A nanobody against D,D-heptose 1,7-bisphosphate phosphatase, substitution by substitution

The surface this nanobody covered on D,D-heptose 1,7-bisphosphate phosphatase was a patch of loop and neighbouring helices, with nonpolar side chains lying among polar groups and exposed backbone. All structures and binding effects here were computed rather than measured, so they may be mistaken.

Target: MKEAAVKLLILDRDGVINEDRPDFVKSPDEWLPIPGSLEAVSELSRAGYLLVVATNQSAIGRGIFDMATLNAIHAKLHRSVAESGGHIDAIFFCPHAPDAGCACRKPLPGMVLDIAKRFHVAPADCLMVGDSLRDLQAVSAVGGKPLLVRTGNGAKTEAKGDLPAGTQVFDNLAAVAQWLLHRPHPDAPARDAA

Starting nanobody: QVQLVESGGGLVRTGGSLRLSCAASGSIFSRSIFKWYRQAPGLQREWIATIFPELPNIYASSVEGRFTGSRENEETVYLYLNNLEPEDTAVYYCEVTDVKTSRTYWGQGTQVTVSS

Modelled complex:
């Protein structure tokens, strides 16, 4: 009688949903969707995926901006996704500076563990999309599956190598969505219709 | 140069126990994440345990309750393998990640063989 497992996808924010900035995204005006990402979020949301963001936001701990600013950026994220017909189920963030010694800043898995607990998913069943090595390491550390996109820093991340075992690589979030929704062989590259 | 060495493997009968160790030399990490994997012949490498600096250890369901990890320091961890079964036969590898730099290192592996 038990139904199918919960469909949960964990997303990095910068470089996956929106354009990454080397000087941080510091306002809603600087938060700009990557082409195709909002549509991908909408498609996944409509297909019954729980979509949860996990983002390192060290600009807060560094004193560059405050929670009011982060809330305003995330309000734009929510509105933009809603305008595309989807929704984000939760946003988790780590506000700490890199040397603060916290457990939530990726590559440590604190946010992934909190998400897994909140949504009642075993940590090893988590899927996480990221553009940097830290994203992939955070989910890999709990036995989950890392999904690398080439947007943001992802092409550089792929080129440097040393990706966690089992990492699957995609051009962008739209490609991840197509893979999840059509679920061909997990280890196979994207295929043309024969 | 970081050298990561697994040891403690060997031949053991079903129901037996082993203690594996994994030690990094040539570097001192500020904080580290150790992962244990295993690989049986012809199969893909399987994650089995992660040992964190400040969080409880996490185990794959296939080994939970039988295997226990412990941390000595940022460079050395152990994996206690209890109630071993023939299906646990594999080469066991560890991986360490330096939390600060995200650099990772693998060991050469240590063979565990469980006879019936």
């Amino acid at each position: 009688m038990k139904e199918a497992a919960v469909k949960l996808l964990i997303l990095d924010r910068d470089g996956v949903i929106n354009e990454d900035r080397p000087d941080f995204v510091k306002s809603p005006d600087e938060w700009l969707p990557i082409p195709g990402s909002l549509e991908a979020v909408s498609e996944l949301s409509r297909a019954g995926y729980l979509l949860v963001v996990a983002t390192n936001q060290s600009a807060i701990g560094r004193g560059i901006f405050d929670m009011a600013t982060l809330n305003a950026i995330h309000a734009k994220l929510h509105r933009s996704v809603a305008e595309s017909g989807g929704h984000i189920d939760a946003i988790f963030f780590c506000p700490h500076a890199p040397d603060a010694g916290c457990a939530c800043r990726k590559p440590l898995p604190g946010m992934v563990l909190d998400i897994a607990k909140r949504f009642h998913v075993a940590p090893a069943d988590c899927l996480m999309v990221g553009d940097s090595l830290r994203d992939l390491q955070a989910v890999s550390a709990v036995g989950g599956k890392p999904l690398l996109v080439r947007t943001g820093n992802g092409a550089k991340t792929e080129a440097k190598g040393d990706l966690p075992a089992g990492t699957q690589v995609f051009d962008n979030l739209a490609a991840v969505a197509q893979w999840l929704l059509h679920r061909p062989h997990p280890d196979a590259p994207a295929r043309d219709a024969a | 140069q970081v050298q990561l060495v697994e040891s403690g493997g060997g031949l053991v009968r079903t129901g037996g126990s082993l203690r594996l160790s994994c030690a990094a030399s040539g570097s001192i990490f500020s904080r580290s994440i150790f992962k244990w994997y295993r690989q049986a012949p012809g199969l893909q490498r399987e994650w089995i345990a992660t040992i964190f600096p400040e969080l409880p250890n996490i185990y794959a369901s296939s080994v939970e309750g039988r295997f226990t990890g412990s941390r000595e320091n940022e460079e050395t961890v152990y994996l206690y393998l209890n109630n071993l079964e023939p299906e646990d036969t594999a080469v066991y590898y560890c991986e360490v990640t330096d939390v600060k730099t995200s650099r990772t290192y693998w060991g050469q592996g240590t063979q565990v063989t469980v006879s019936s």

Numbering runs sequentially along each chain and follows no antibody scheme. Each mutant was built on the current lead, initially the starting nanobody, and compared with it.

1. The first mutant had leucine in place of the binder's Arg31, a CDR1 residue that lay against target Gly101 and hydrogen-bonded to the backbone of Cys102. Relative to the current lead, it was predicted to bind far worse and was dropped. No reliable pose emerged. Leucine cannot make that hydrogen bond, which may have mattered in this background.

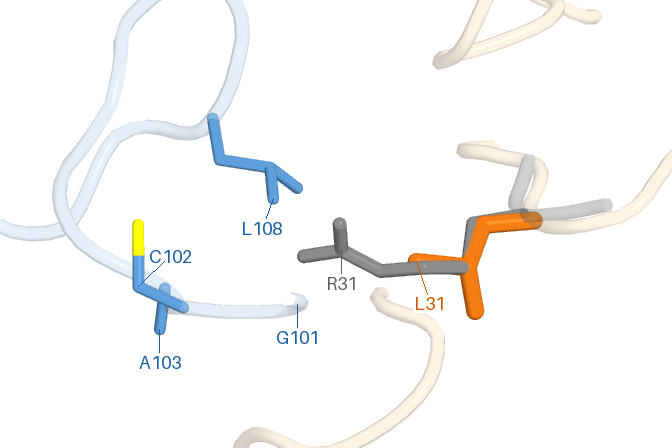
Leucine in place of Arg31, laid onto the earlier pose near Gly101 and Cys102, with the old side chain gray, the new one orange and target residues blue. Here and below, any dashes link polar atoms that lie close in one sampled model; the text follows the consensus of the predictions, so the two can differ.

2. Asparagine in place of Arg31 put a short polar group at the same contact with the target's Gly101 and Cys102. Taken alone, this variant was expected to bind far less tightly and was not kept. Its placement was uncertain too. Asparagine can donate hydrogen bonds, but perhaps lacked the reach.

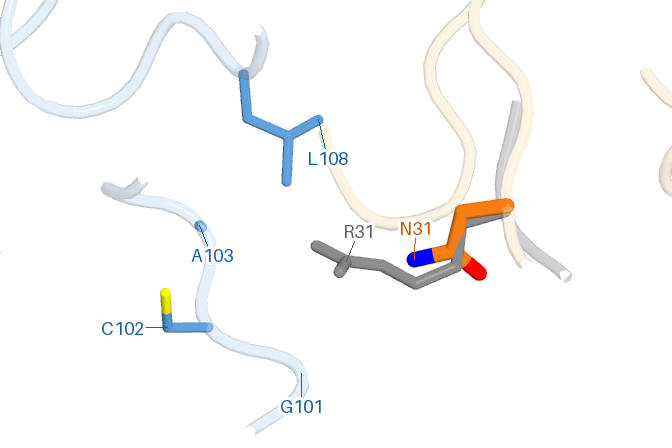
Asparagine in place of Arg31, near target Gly101 and Cys102.

3. Glycine went in place of Phe52, whose CDR2 ring rested on target Pro109 and Ala141. The glycine form was predicted to grip less tightly and was set aside. It had no dependable pose, plausibly because deleting the side chain left a nonpolar patch uncovered and loosened the loop.

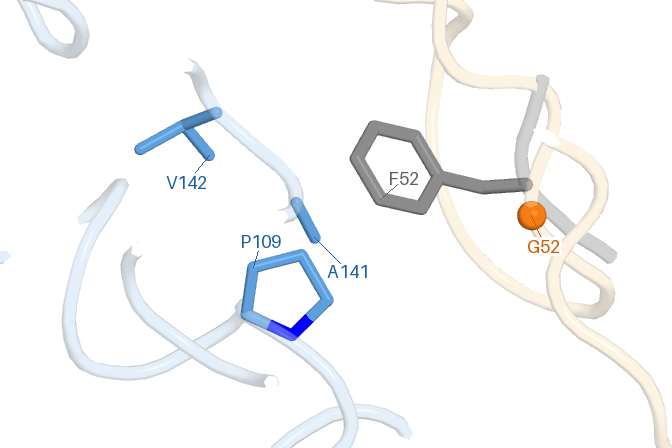
Glycine in place of Phe52, near target Pro109 and Ala141.

4. This mutant combined tryptophan in place of Glu54 in CDR2 with alanine in place of Thr97 in CDR3. The old residues only grazed target Gly101 and Gln137, respectively. Against the current lead, predicted binding was far worse, and neither was retained. With the pose unresolved, the added bulk at one site could not be separated from the trimming at the other.

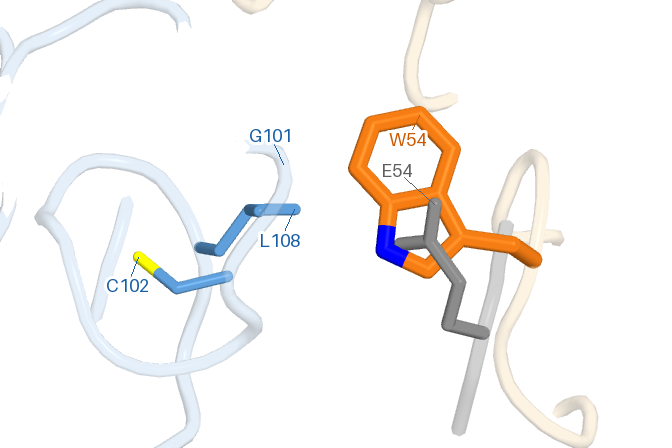
Tryptophan in place of Glu54, near target Gly101, Cys102 and Leu108.

5. Three substitutions came together: isoleucine in place of Arg31, serine in place of Ile33 and methionine in place of Leu55. Arg31 met the target's Gly101 and Cys102, Ile33 its Leu108, and Leu55 its Ala103 and Pro109. With all three, the nanobody was predicted to bind far less tightly, and the set was discarded. No convincing complex formed. Losing a hydrogen bond while disturbing nonpolar packing might explain that, but no one substitution could be singled out.

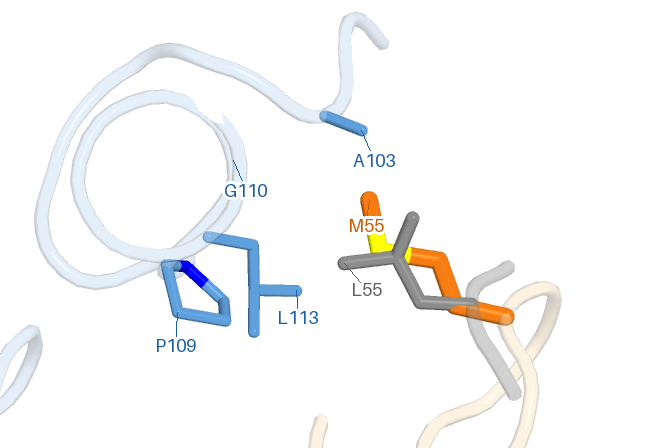
Methionine in place of Leu55, laid onto the earlier pose near target Ala103, Pro109, Gly110 and Leu113.

6. Lysine in place of Arg31 preserved the positive charge beside target Gly101 and Cys102. The lysine form had a far weaker predicted grip and was dropped. It could not be placed reliably, suggesting that in the starting nanobody charge alone did not replace arginine's shape and hydrogen-bonding geometry.

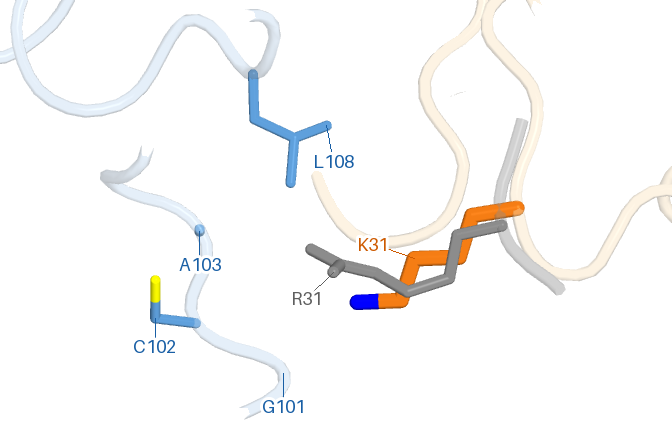
Lysine in place of Arg31, near target Gly101 and Cys102.

7. Proline went in place of Val99, which leaned from CDR3 onto target Pro107 and Leu108. Relative to the current lead, computed binding was far worse, so valine stayed. The pose was uncertain. Proline restricts the backbone, and CDR3 with its neighbours at the time may have accommodated that poorly.

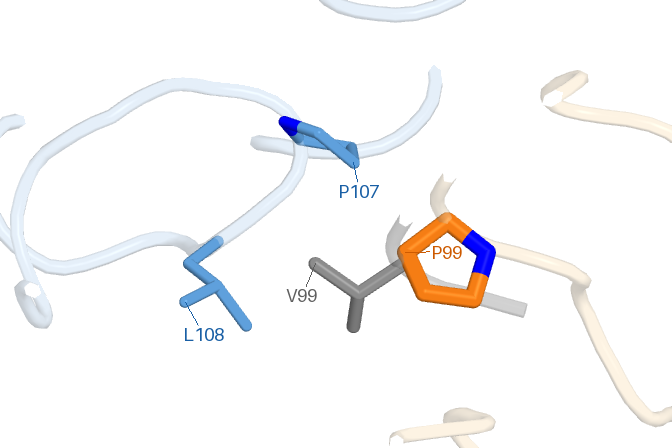
Proline in place of Val99, near target Pro107 and Leu108.

8. Aspartate in place of Glu54 shortened an acidic side chain that just brushed target Gly101. Taken alone, this variant was expected to bind about as tightly as the current lead, which was retained. Asp54 made no lasting contact, so little seemed to depend on that light touch.

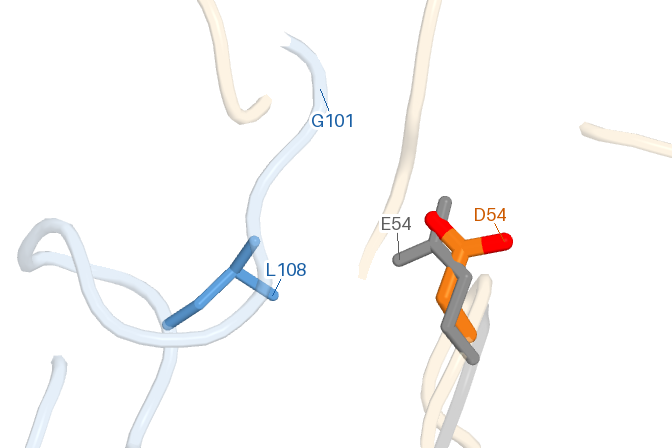
Aspartate in place of Glu54, near target Gly101 and Leu108.

9. Isoleucine went in place of Thr104, a CDR3 residue in marginal contact with target Gln137 and Asp162. This form was predicted to grip far less tightly and was rejected. It gave no trustworthy pose, and such faint original contacts did not explain so large a loss.

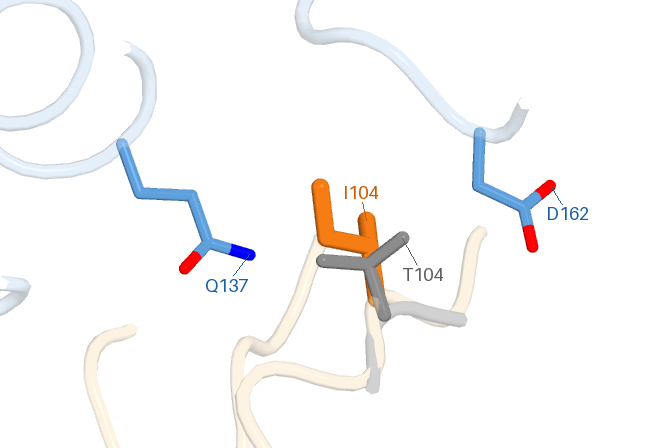
Isoleucine in place of Thr104, near target Gln137 and Asp162.

10. This mutant carried arginine in place of Ser30, proline in place of Val99 and glutamate in place of Ser102. Ser30 had no regular partner, and Val99 touched target Pro107 and Leu108. Ser102, in CDR3, sat against target Leu133 and hydrogen-bonded to Gln137, including through its own backbone. Relative to the current lead, predicted binding was far worse, and the set was dropped. No clear pose emerged. The proline had done similar damage alone, so this said little about its companions.

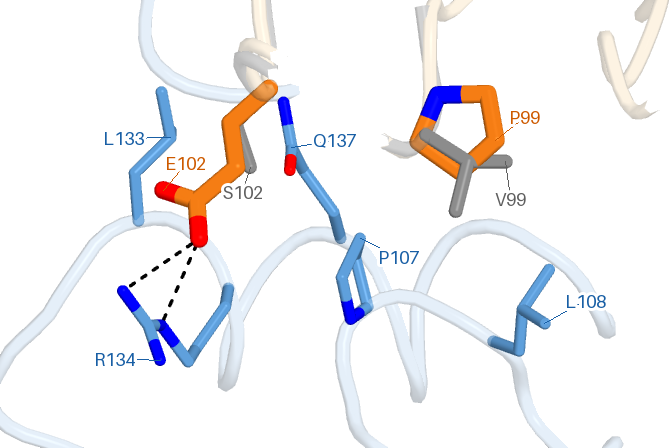
Glutamate in place of Ser102 and proline in place of Val99, near target Pro107, Leu108, Leu133, Arg134 and Gln137.

11. Valine in place of Ile58, which touched target Val142 from CDR2, was paired with glutamate in place of Ser102, the partner of target Leu133 and Gln137. The double mutant was predicted to bind more tightly and became the current lead. Val58 still met Val142. Glu102 kept the backbone hydrogen bond to Gln137, gave up serine's other contacts, and lay against target Arg134 in a salt bridge. That charge pairing was a plausible source of the gain, though neither substitution was tested alone.

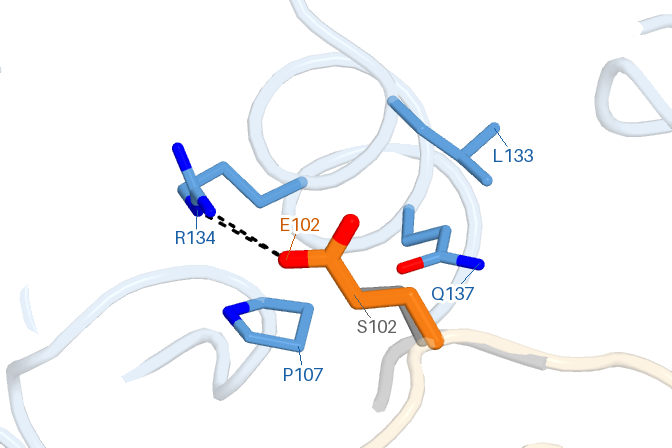
Glutamate in place of Ser102, near target Leu133, Arg134 and Gln137.

12. Leucine in place of Arg31 was tried on the new lead, where arginine still engaged target Gly101 and Cys102. The leucine form was predicted to grip less tightly and was not kept. Leu31 found no stable partner, apparently surrendering arginine's contacts without replacing them.

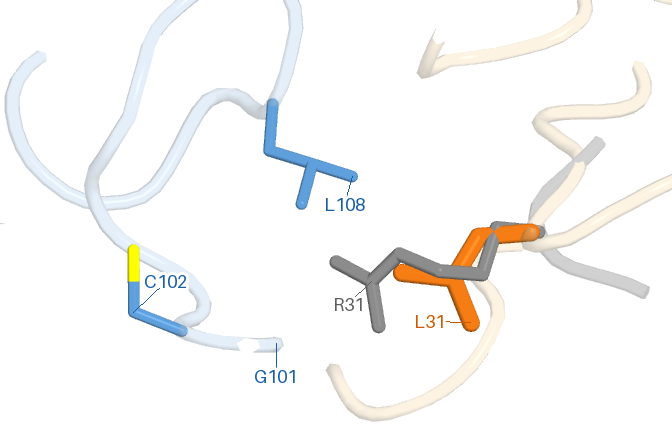
Leucine in place of Arg31, near target Gly101, Cys102 and Leu108.

13. Lysine in place of Glu54 reversed the charge at a position that by now had no consistent target contact. Relative to the current lead, it was predicted to bind better and was carried forward. Lys54 had no consistent contact either, and the binder's Arg31 lost its hydrogen bond to target Cys102. The contacts did not explain the gain, although longer-range electrostatics might have contributed.

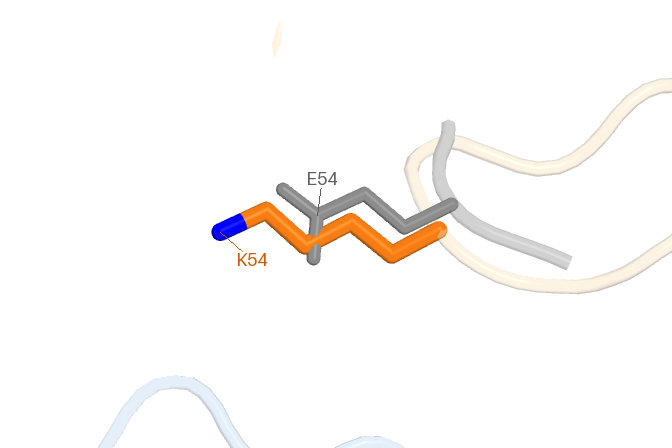
Lysine in place of Glu54, with no target residue close enough to be drawn.

14. This mutant had arginine in place of Ile33, tyrosine in place of Lys35 and aspartate in place of Glu102. Ile33 touched target Leu108 and Ala141, Lys35 hydrogen-bonded to Ser140, and Glu102 held Arg134 and Gln137. Taken as a whole, the variant was predicted to bind less tightly and was dropped. The nanobody adopted a different pose: Arg33 packed against target Leu181, Tyr35 against Arg183 and Pro184, and they hydrogen-bonded to the backbones of Leu181 and Arg183, respectively. Asp102 had no steady partner. Changing several anchors at once probably undid the original fit.

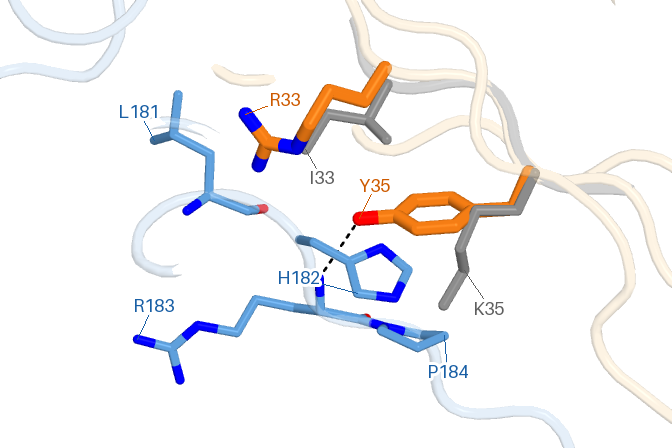
Tyrosine in place of Lys35 and arginine in place of Ile33, with the old binder laid onto the new pose near target Leu181, Arg183 and Pro184.

15. Leucine went in place of Arg31 again, now that the arginine had no persistent target contact. This form had a weaker predicted grip, so arginine stayed. Leu31 merely skimmed target Leu108. Direct contacts did not account for the loss, which may have involved charge or loop shape.

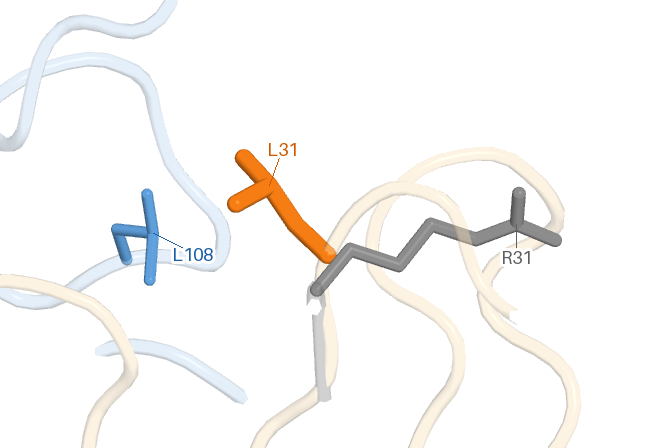
Leucine in place of Arg31, near target Leu108.

16. Leucine in place of Phe52 put a smaller, branched side chain where the ring met target Pro109 and Ala141. Relative to the current lead, predicted binding was far better, and it became the new lead. Leu52 kept Pro109 but no longer touched Ala141. Considered with the glycine mutant, this suggested that the site needed nonpolar bulk, but that leucine let the surfaces settle together better than a rigid ring did.

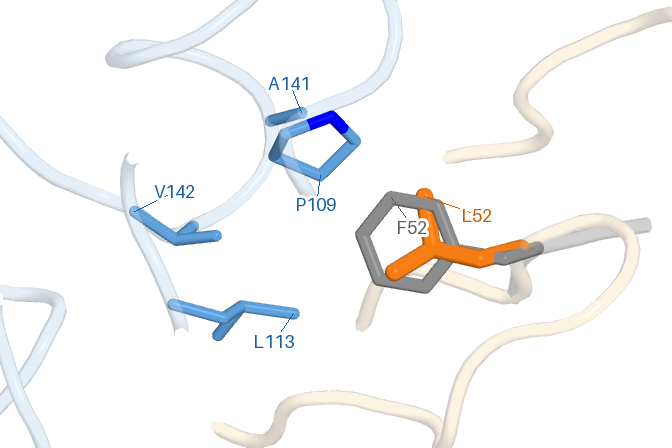
Leucine in place of Phe52, near target Pro109, Leu113, Ala141 and Val142.

17. This mutant combined leucine in place of Arg31, leucine in place of Thr97 and proline in place of Val99. Arg31 had no steady partner, Thr97 rested on target Gln137, and Val99 on Pro107 and Leu108. The combined variant was predicted to bind more tightly, and all three substitutions were carried forward. Leu31 now packed against target Gly101 and Leu108, Leu97 against Pro107 and Gln137, and Pro99 against Pro107 only. They may have formed a shared nonpolar surface over that loop. Leu31 and Pro99 had each been unfavorable alone in earlier leads, so Leu97 or the intervening substitutions may have made them workable.

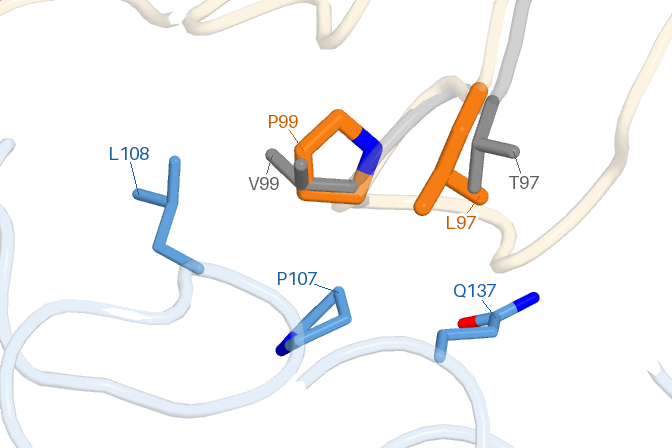
Leucine in place of Thr97 and proline in place of Val99, near target Pro107, Leu108 and Gln137.

18. Isoleucine in place of Leu31, which touched target Gly101 and Leu108, came with valine in place of Leu97, which touched Pro107 and Gln137. This form was predicted to grip less tightly and was not kept. Ile31 only brushed Leu108, while Val97 kept Gln137 but lost Pro107. Both replacements branch close to the backbone and probably lacked leucine's reach, though their effects were not separated.

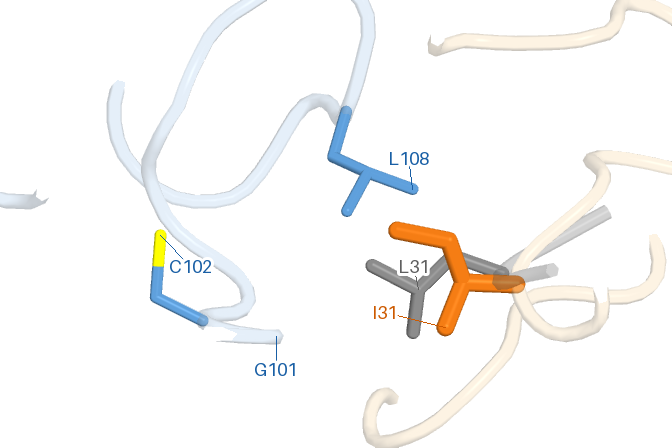
Isoleucine in place of Leu31, near target Gly101, Cys102 and Leu108.

The best design overall was mutant 17, with a confidently modelled interface and far better predicted binding than the start. It carried Leu31, Leu52, Lys54, Val58, Leu97, Pro99 and Glu102.

Final nanobody: QVQLVESGGGLVRTGGSLRLSCAASGSIFSLSIFKWYRQAPGLQREWIATILPKLPNVYASSVEGRFTGSRENEETVYLYLNNLEPEDTAVYYCEVLDPKTERTYWGQGTQVTVSS

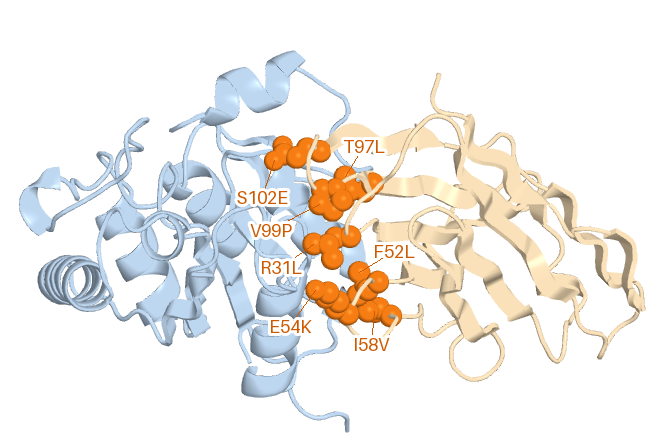
The final complex, with the target pale blue, the binder pale orange and side chains that differ from the start as orange spheres.

For this target, the predictions favored close nonpolar coverage of Pro107, Leu108 and Pro109. The binder's Leu97 and Pro99 covered the first, Leu31, Ile33 and Pro53 the second, and Leu52 and Leu55 the third, with Leu55 extending to Ala103, Gly110 and Leu113. Leucine at binder position 52 was the clearest single gain. Nearby, the binder's Val58 and framework Trp47 covered target Val142.

Around that core, the favored design supplied polar partners: Glu102 for target Arg134 and Gln137, Lys35 for Ser140, and Thr50 for the backbone of Ala141. Lysine was preferred to an acid at binder position 54, and in the final model it hydrogen-bonded to the backbone of target Gly101. Trp47, Thr50 and Pro53 were never varied, so their importance was inferred from contacts only.

On the binder, the predictions argued against glycine at 52, isoleucine at 104, isoleucine at 31 paired with valine at 97, and changing 33, 35 and 102 together. Leu31 and Pro99 were favored only as a package with Leu97 on the later lead, so they should not be treated as improvements in isolation.